Designing a minibinder against a DUF4864 domain-containing protein from Aliiroseovarius

The target, possibly one domain of the full protein: MRFPTSLLLAMALMLSPAYAQEQSIEDVISSQIDAFGAQDADKAFSYASPTIQSLFGTPEAFGMMVQNGYPMVQNPAELEYVDQITNGSYTLQRLRIQDQSGQDHWFAYEMIVIDGDWRINGVYRIGPIGLSA

The starting binder, 82 residues long: SEEEVRELKEIIRQIPDALEIVERIIHDLRVLKHRVQEETGDQEAVSRIQEAIRDAKEVHKALIRLGLKVLYALRDAKAALQ

Here is the predicted structure of the unmutated complex.
């Protein structure tokens, strides 16, 4: 009884990472940023997790909030992926975005696997990484 | 009205700053949790920090919901002027 249940759970976990390899975490984040730059709110919204989609409700609401609070993710002059911090539930992809004025902004993207695809489950503004080095 | 639009713009201008503050708190708590785990192994402290992270994420979601409500109100107020 418990063994078949545990086996099904393990199989699902093994399949999810393999399926997610079609688009890497960097590919997903870059694709969402590109979609914002193209003003394609539907495509940008499609990279968000179901939790984030439910929170915002519609692609239009999502786009409005990003425009108002995170404009630097729409047309970055530079994008640098710094590191990943993984636990059993998610991966934090830390990155630097340089805006068109040359100012750096630092983010942690919370990435999870949904149905074999990487999805963006949170975007958190953070302080500079590695500047003290 | 034009006054309504102006007031909503003032309110919405503050939401990104509040979001950034909460986002930095979440990240700093995650860094602290990791450091406490590695340096002390104090599981009670780690558990309390994890609870604080959970609460901070709920505040973050509430701020997003608030921001959306103000943004919708702003759109409606603008549409009424046209």
């Amino acid at each position: 009884m418990r063994f078949p249940t545990s086996l099904l759970l393990a199989m699902a976990l093994m399949l999810s990472p393999a399926y997610a390899q079609e688009q890497s975490i960097e590919d997903v984040i870059s694709s969402q940023i590109d979609a914002f730059g193209a003003q394609d709110a539907d495509k940008a919204f499609s990279y968000a997790s179901p939790t984030i989609q439910s929170l915002f409700g519609t692609p239009e609401a999502f786009g409005m909030m990003v425009q108002n609070g995170y404009p630097m993710v729409q047309n970055p002059a530079e994008l640098e992926y710094v590191d990943q911090i993984t636990n059993g539930s998610y991966t934090l992809q830390r990155l630097r975005i340089q805006d068109q004025s040359g100012q750096d902004h630092w983010f942690a993207y919370e990435m999870i696997v949904i149905d074999g695809d990487w999805r963006i489950n949170g975007v958190y503004r953070i302080g500079p990484i590695g500047l003290s080095a | 009205s034009e006054e309504e639009v102006r007031e909503l713009k003032e309110i919405i201008r503050q939401i990104p700053d509040a979001l950034e503050i909460v986002e930095r708190i979440i990240h700093d708590l995650r860094v602290l949790k990791h450091r406490v785990q590695e340096e002390t192994g104090d599981q009670e402290a780690v558990s309390r920090i994890q609870e604080a992270i959970r609460d901070a994420k709920e505040v973050h979601k509430a701020l997003i919901r608030l921001g959306l409500k103000v943004l919708y109100a702003l759109r409606d107020a603008k549409a009424a002027l046209q």

The site on the target has a helical patch, including L55, F56, M64, M65 and N68, and a strand surface, including L92, E110, Y124 and R125, with Y70 and I126 in loops. The binder's first helix runs from P16, against target N68, through E20 and E23, beside target R125, to R30, near target E110. Its second helix lays I64, L68 and L71 on the helical patch.

All structures and binding effects here are inferred by computation, not observed in experiments. Each candidate is made from the best design so far and compared with it, and mutations always refer to the binder.

Would ordering E20R with E23A give me a better binder than I have now? No, a far worse one is predicted. In the first helix, arginine replaces a salt bridge to target R125 with a like charge, while alanine gives up hydrogen bonds to target Y70 and the R125 backbone. Repulsion and lost bonds could both contribute.

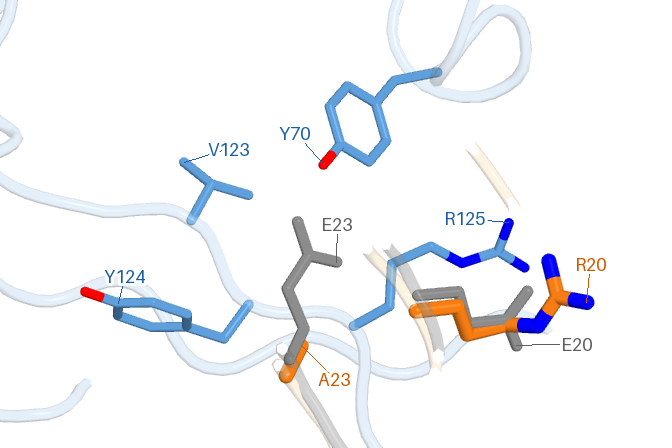
E23A and E20R, with old side chains in gray, new ones in orange, and target Y70, V123, Y124 and R125 in blue. Throughout, dashed lines are the polar contacts of just the one model drawn; some don't hold up in repeat predictions, and the text doesn't count them.

Would the H60E and I64N variant be a stronger or a weaker candidate for binding the target? Much weaker, the prediction suggests. These second-helix residues originally rest against target Y124 and against L55 and F56, respectively. The variant cannot be placed reliably, but a polar asparagine plausibly suits that oily patch poorly.

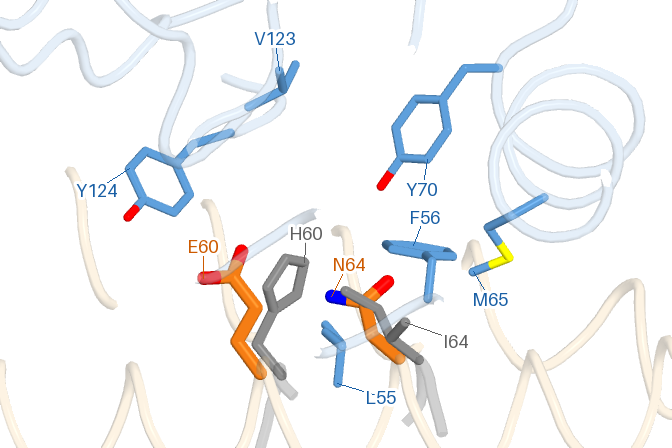
I64N and H60E with target L55, F56, M65, Y70 and Y124.

How is predicted binding affected by I64E with L71I? Very negatively. Binder I64 normally covers target L55 and F56, and binder L71 meets target M64, M65 and N68. No trustworthy arrangement emerges for the variant. Burying a charge at position 64 is a likely cost, though the branched isoleucine at 71 may add to it.

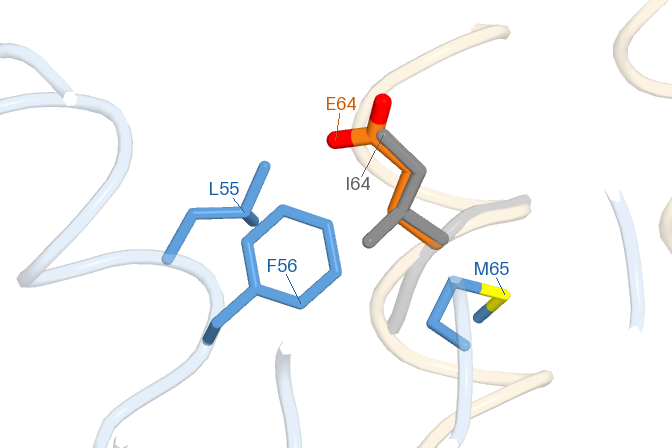
I64E laid onto the earlier design's pose, with target L55, F56 and M65.

Would E20D with K61G give me a better binder? No, it is predicted to be worse. The shorter aspartate loses the salt bridge to target R125, and glycine leaves target L55 almost untouched. Glycine also tends to loosen helices. A new hydrogen bond from binder H27 to target R94 apparently does not compensate.

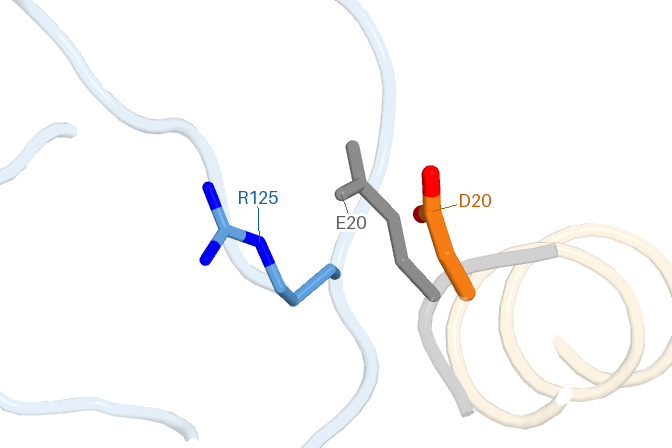
E20D beside target R125.

Would the L19F and I64S variant bind more strongly or more weakly? Far more weakly, as modelled. Binder L19 only grazes target M65 and Y70, whereas binder I64 sits against target L55 and F56. The new contacts are uncertain, but a small, polar serine would be a poor cover for those hydrophobic side chains.

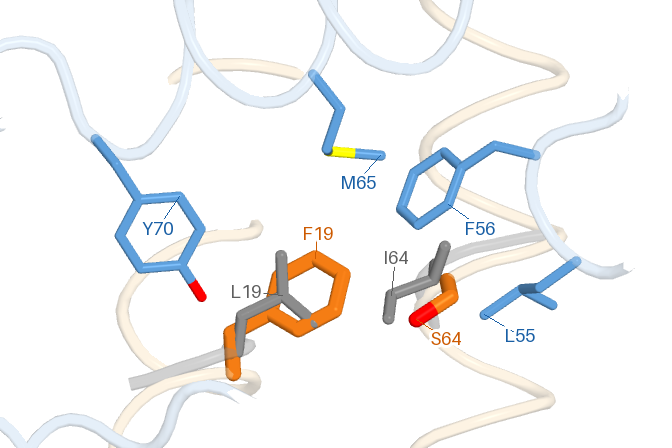
I64S and L19F with target L55, F56, M65 and Y70.

How is binding affected by I12T with H60V? The predicted effect is strongly negative. Position 12 gains a hydrogen bond to target N68 involving the backbone, but valine keeps no lasting contact where histidine meets target Y124. Binder E23 also stops leaning on target Y70. These losses seem to outweigh the gain.

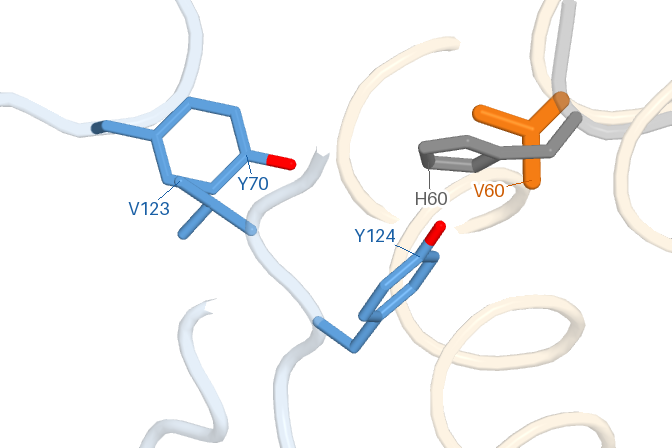
H60V with target Y70, V123 and Y124.

Would ordering E23Y with L68T improve my binder? No, a much worse binder is expected. Tyrosine lies against target Y124 and I126 but lacks the glutamate's hydrogen bonds. In the second helix, threonine only skims target F56 and A61, where leucine nestles against both and M65. Binder R24, I26 and H27 lose packing too, perhaps displaced by the bulky ring.

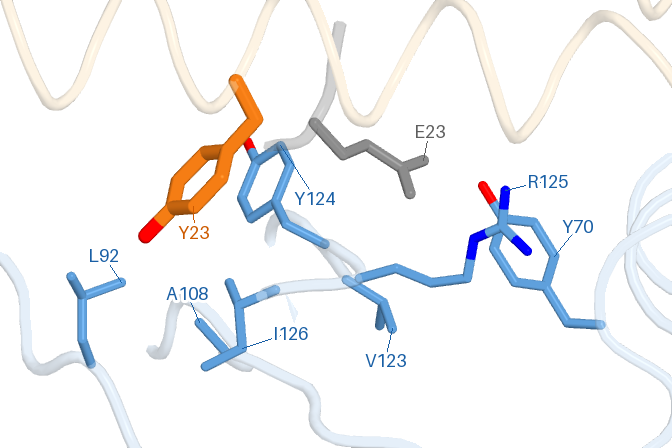
E23Y with target residues including Y70, Y124, R125 and I126.

Would P16T with E23R make a stronger or a weaker candidate? Much weaker, by prediction. The mutations remove a proline resting on target N68 and G69 and the glutamate bonded to target Y70 and R125. How the variant would sit is unclear, though a positive charge beside target R125 is a reasonable suspect.

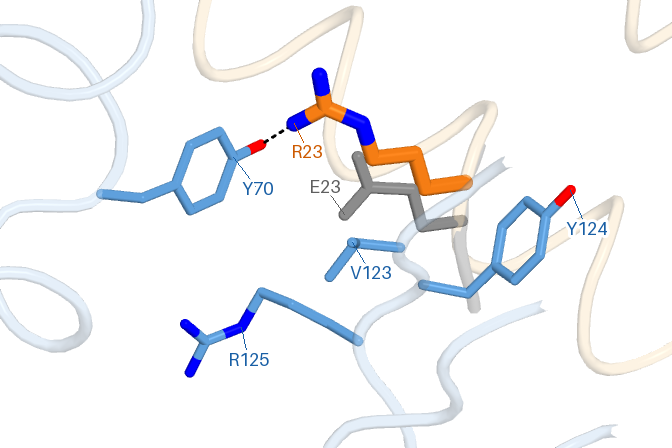
E23R with target Y70, V123, Y124 and R125.

What do E23K and H27Y do to binding? They are predicted to harm it badly. Lysine still hydrogen-bonds to target Y70 but switches its backbone partner from R125 to V123. Tyrosine spreads beyond target I126 onto L92, A108 and Y124, while binder K57 loses its salt bridge to target E110. Broader packing apparently cannot rescue a design with reversed charge at position 23.

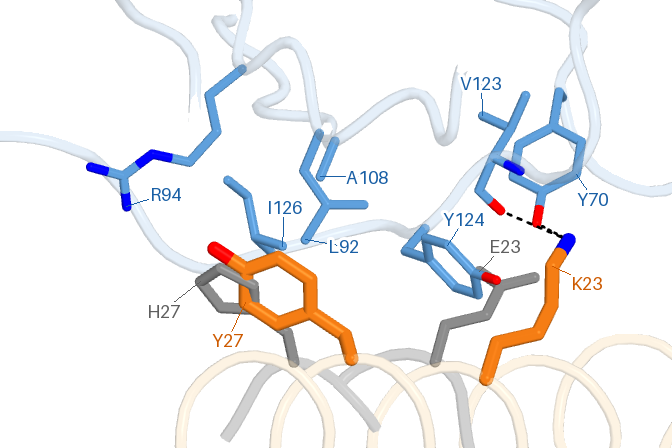
E23K and H27Y with target Y70, L92, A108, V123, Y124 and I126.

Would E20D with H60L give me a better binder? No, a far worse one, as computed. This time aspartate keeps the salt bridge to target R125 and bonds to target Y70, but binder E23 loses its bond to the R125 backbone. Leucine fails to hold the histidine's contact with target Y124. Either mutation may be unsettling this polar cluster.

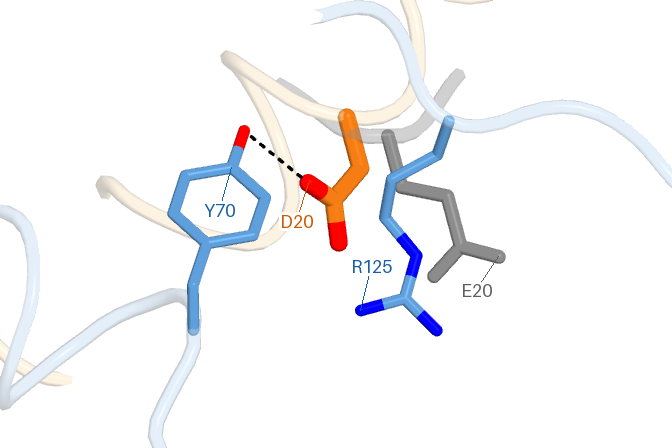
E20D with target Y70 and R125.

Would the E20K and L68N variant be stronger or weaker? Far weaker, in the prediction, and it sits on the target differently. Lysine finds no stable partner in place of target R125. Asparagine leaves target F56, A61 and M65 and hydrogen-bonds to target R94. Losing a charge pair and a hydrophobic anchor together may explain the shift.

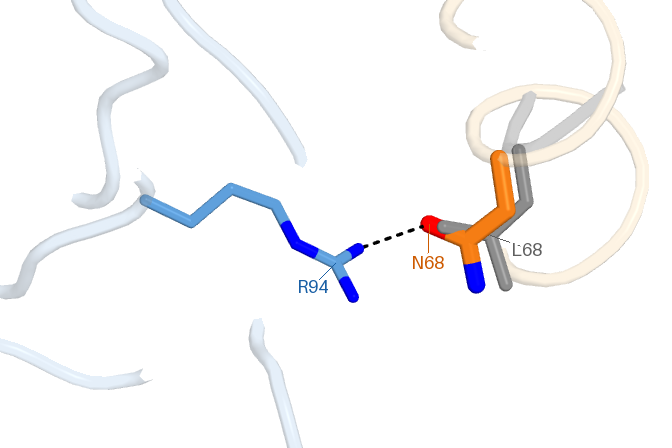
L68N with target R94, the old binder laid onto the new pose.

How is predicted binding affected by E20D with R75Y? Very negatively. Beforehand, binder E20 pairs with target R125, and binder R75, late in the second helix, just brushes target M64. The variant has no dependable placement, so contacts cannot explain the size of the drop.

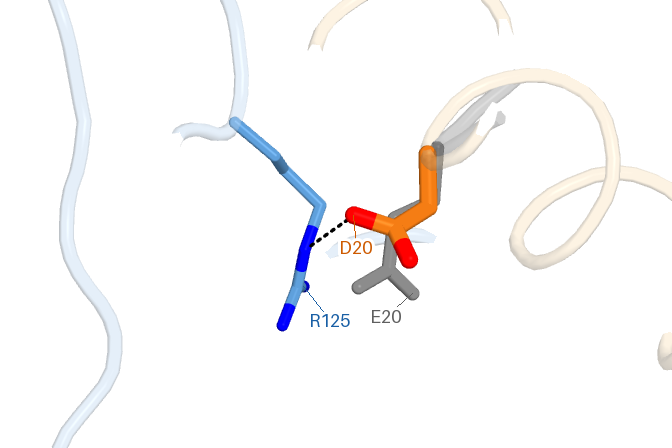
E20D shown with target R125.

Would ordering K57N with R75K give me a better binder? No, an equivalent one is predicted. Asparagine gives up the salt bridge to target E110, while lysine, farther along the second helix, forms one with target E60. The two effects may roughly cancel, and the starting sequence remains the best design so far.

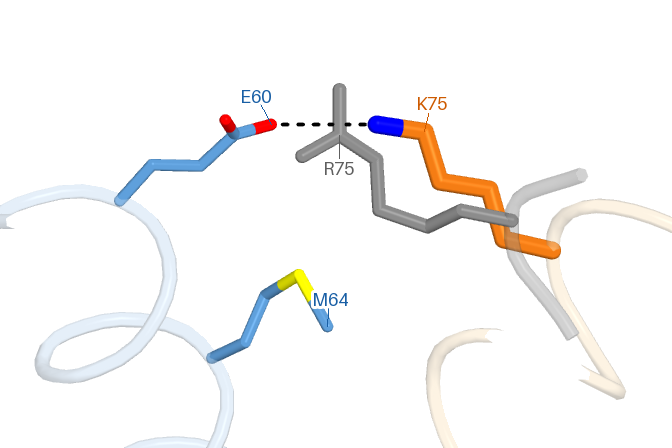
R75K with target E60 and M64.

Would I12H with E20F be a stronger or a weaker candidate? Much weaker, as modelled. Histidine settles closer against target N68, and phenylalanine still touches target R125 but cannot form a salt bridge. This suggests that contact alone at position 20 does not replace a well-placed negative charge.

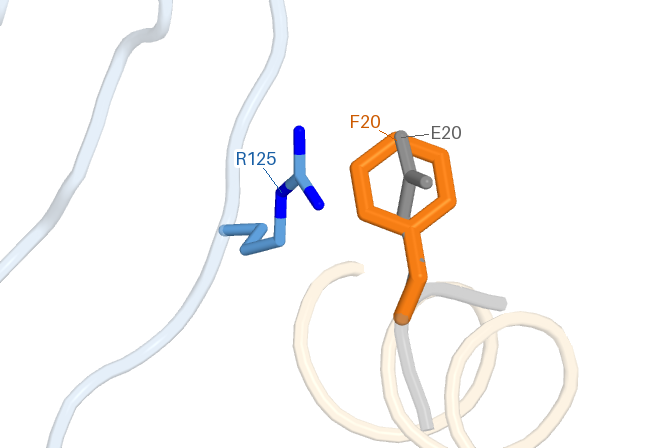
E20F beside target R125.

How is binding affected by I12L with R75E? It isn't, really, according to the prediction. Leucine gains packing and a backbone hydrogen bond with target N68, while binder L71 loses touch with that residue. Glutamate at 75 stays as marginal to target M64 as arginine is. Neither mutation is kept.

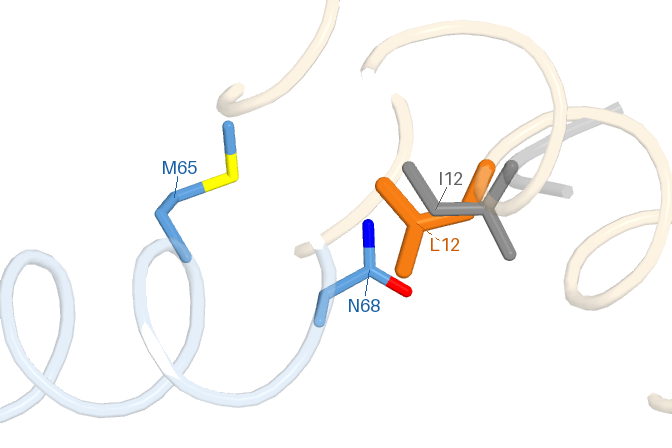
I12L with target M65 and N68.

Would ordering P16F with D27 in place of histidine, H27D, give me a better binder? Yes, a better one is predicted. Phenylalanine keeps the proline's contacts with target N68 and G69 and also reaches M65, whose flexible, nonpolar side chain suits an aromatic ring. Aspartate rests on target I126 just as histidine does. The added packing is a plausible reason, but neither mutation is tested alone. Both are carried forward.

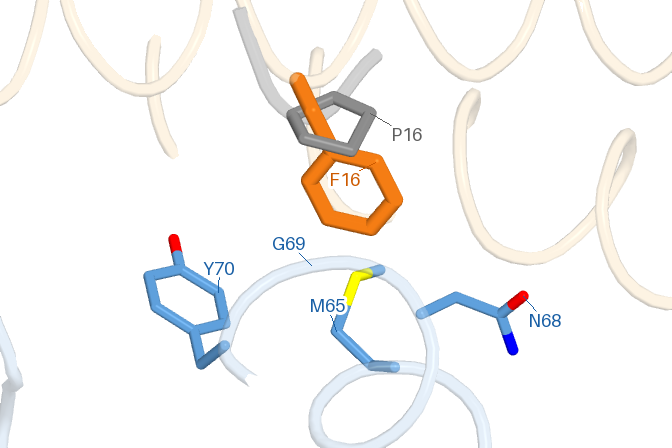
P16F with target M65, N68, G69 and Y70.

Would the K9E and I64M variant be stronger or weaker? Stronger, the prediction suggests. Position 9 has no persistent target contact before or after. In the best design so far, binder I64 touches target L55, F56 and M65, and methionine holds these while extending to target Y70. Unlike the polar replacements, it offers reach while staying hydrophobic. The charge change at 9 may also matter, and both mutations are kept.

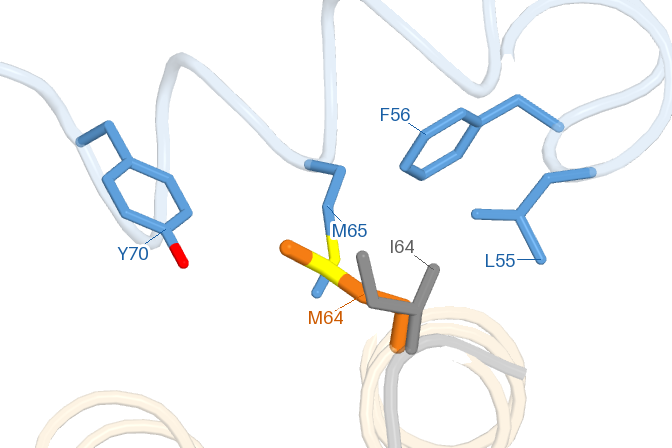
I64M with target L55, F56, M65 and Y70.

How is predicted binding affected by L19V with E23V? Very negatively. Position 19 stays at the fringe of the interface. Valine at 23 still touches target Y124 and R125, but loses the glutamate's hydrogen bonds and the salt bridge it now makes to R125. This again points to polar bonding as that position's job, and the candidate is dropped.

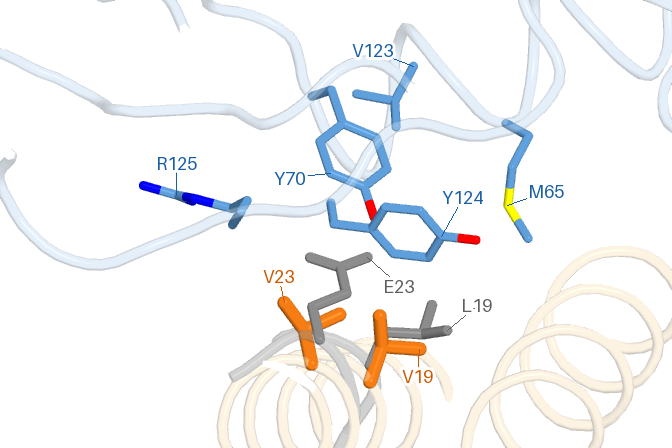
E23V and L19V with target M65, Y70, Y124 and R125.

Would D27H with R30M give me a better binder than I have now? Yes, a better one is expected. The restored histidine hydrogen-bonds to target R94 and lies against R94, A108 and I126. Methionine trades the arginine's salt bridge to target E110 for packing across Y90, L92 and E110, and binder H34 comes to rest on target I85. Removing a positive charge may let this end of the helix settle nearer target R94, though the two effects cannot be separated. Both mutations are kept.

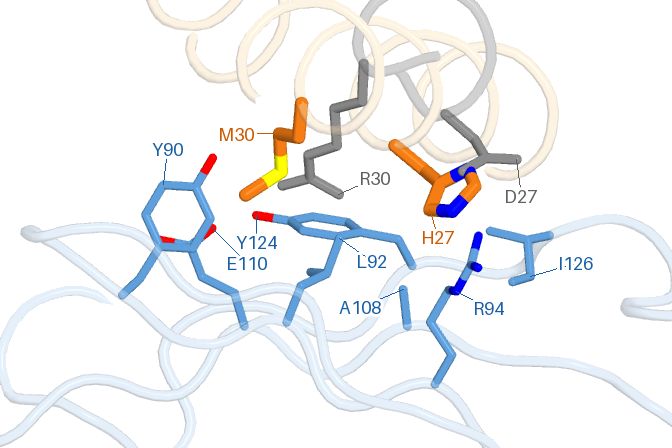
R30M and D27H with target Y90, L92, R94, A108, E110 and I126.

That last candidate is the best overall. It differs from the start by K9E, P16F, R30M and I64M, and it is predicted to bind far better, with a confidently modelled interface.

Its sequence: SEEEVRELEEIIRQIFDALEIVERIIHDLMVLKHRVQEETGDQEAVSRIQEAIRDAKEVHKALMRLGLKVLYALRDAKAALQ

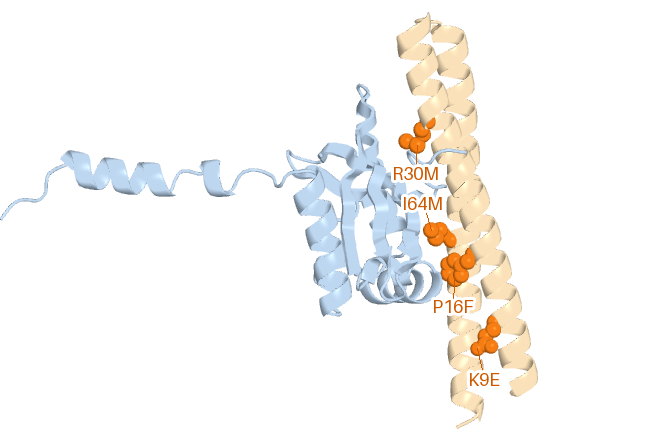
The whole final complex, with the target pale blue, the binder pale orange and side chains that differ from the start as orange spheres.

On the binder's first helix, the predictions favor glutamate at 23, where it bonds to target Y70 and to both the backbone and side chain of target R125. They also favor glutamate at 20, beside the same arginine. Every candidate that changes either one fares worse, even with aspartate at 20, although each carries a second mutation. Around this polar center they favor phenylalanine at 16 against target M65, and histidine at 27 together with methionine at 30 over the target's strands.

On the second helix, the predictions favor hydrophobic side chains for the target's helical patch: methionine at 64 over target L55, F56, M65 and Y70, with leucines retained at 68 and 71. Histidine is the safest choice at binder position 60, although its contact with target Y124 is absent from the final design. Binder positions 57 and 75 appear more forgiving. The things to avoid are positive or uncharged replacements for the glutamates facing target R125, and polar or charged side chains at binder positions 64 and 68.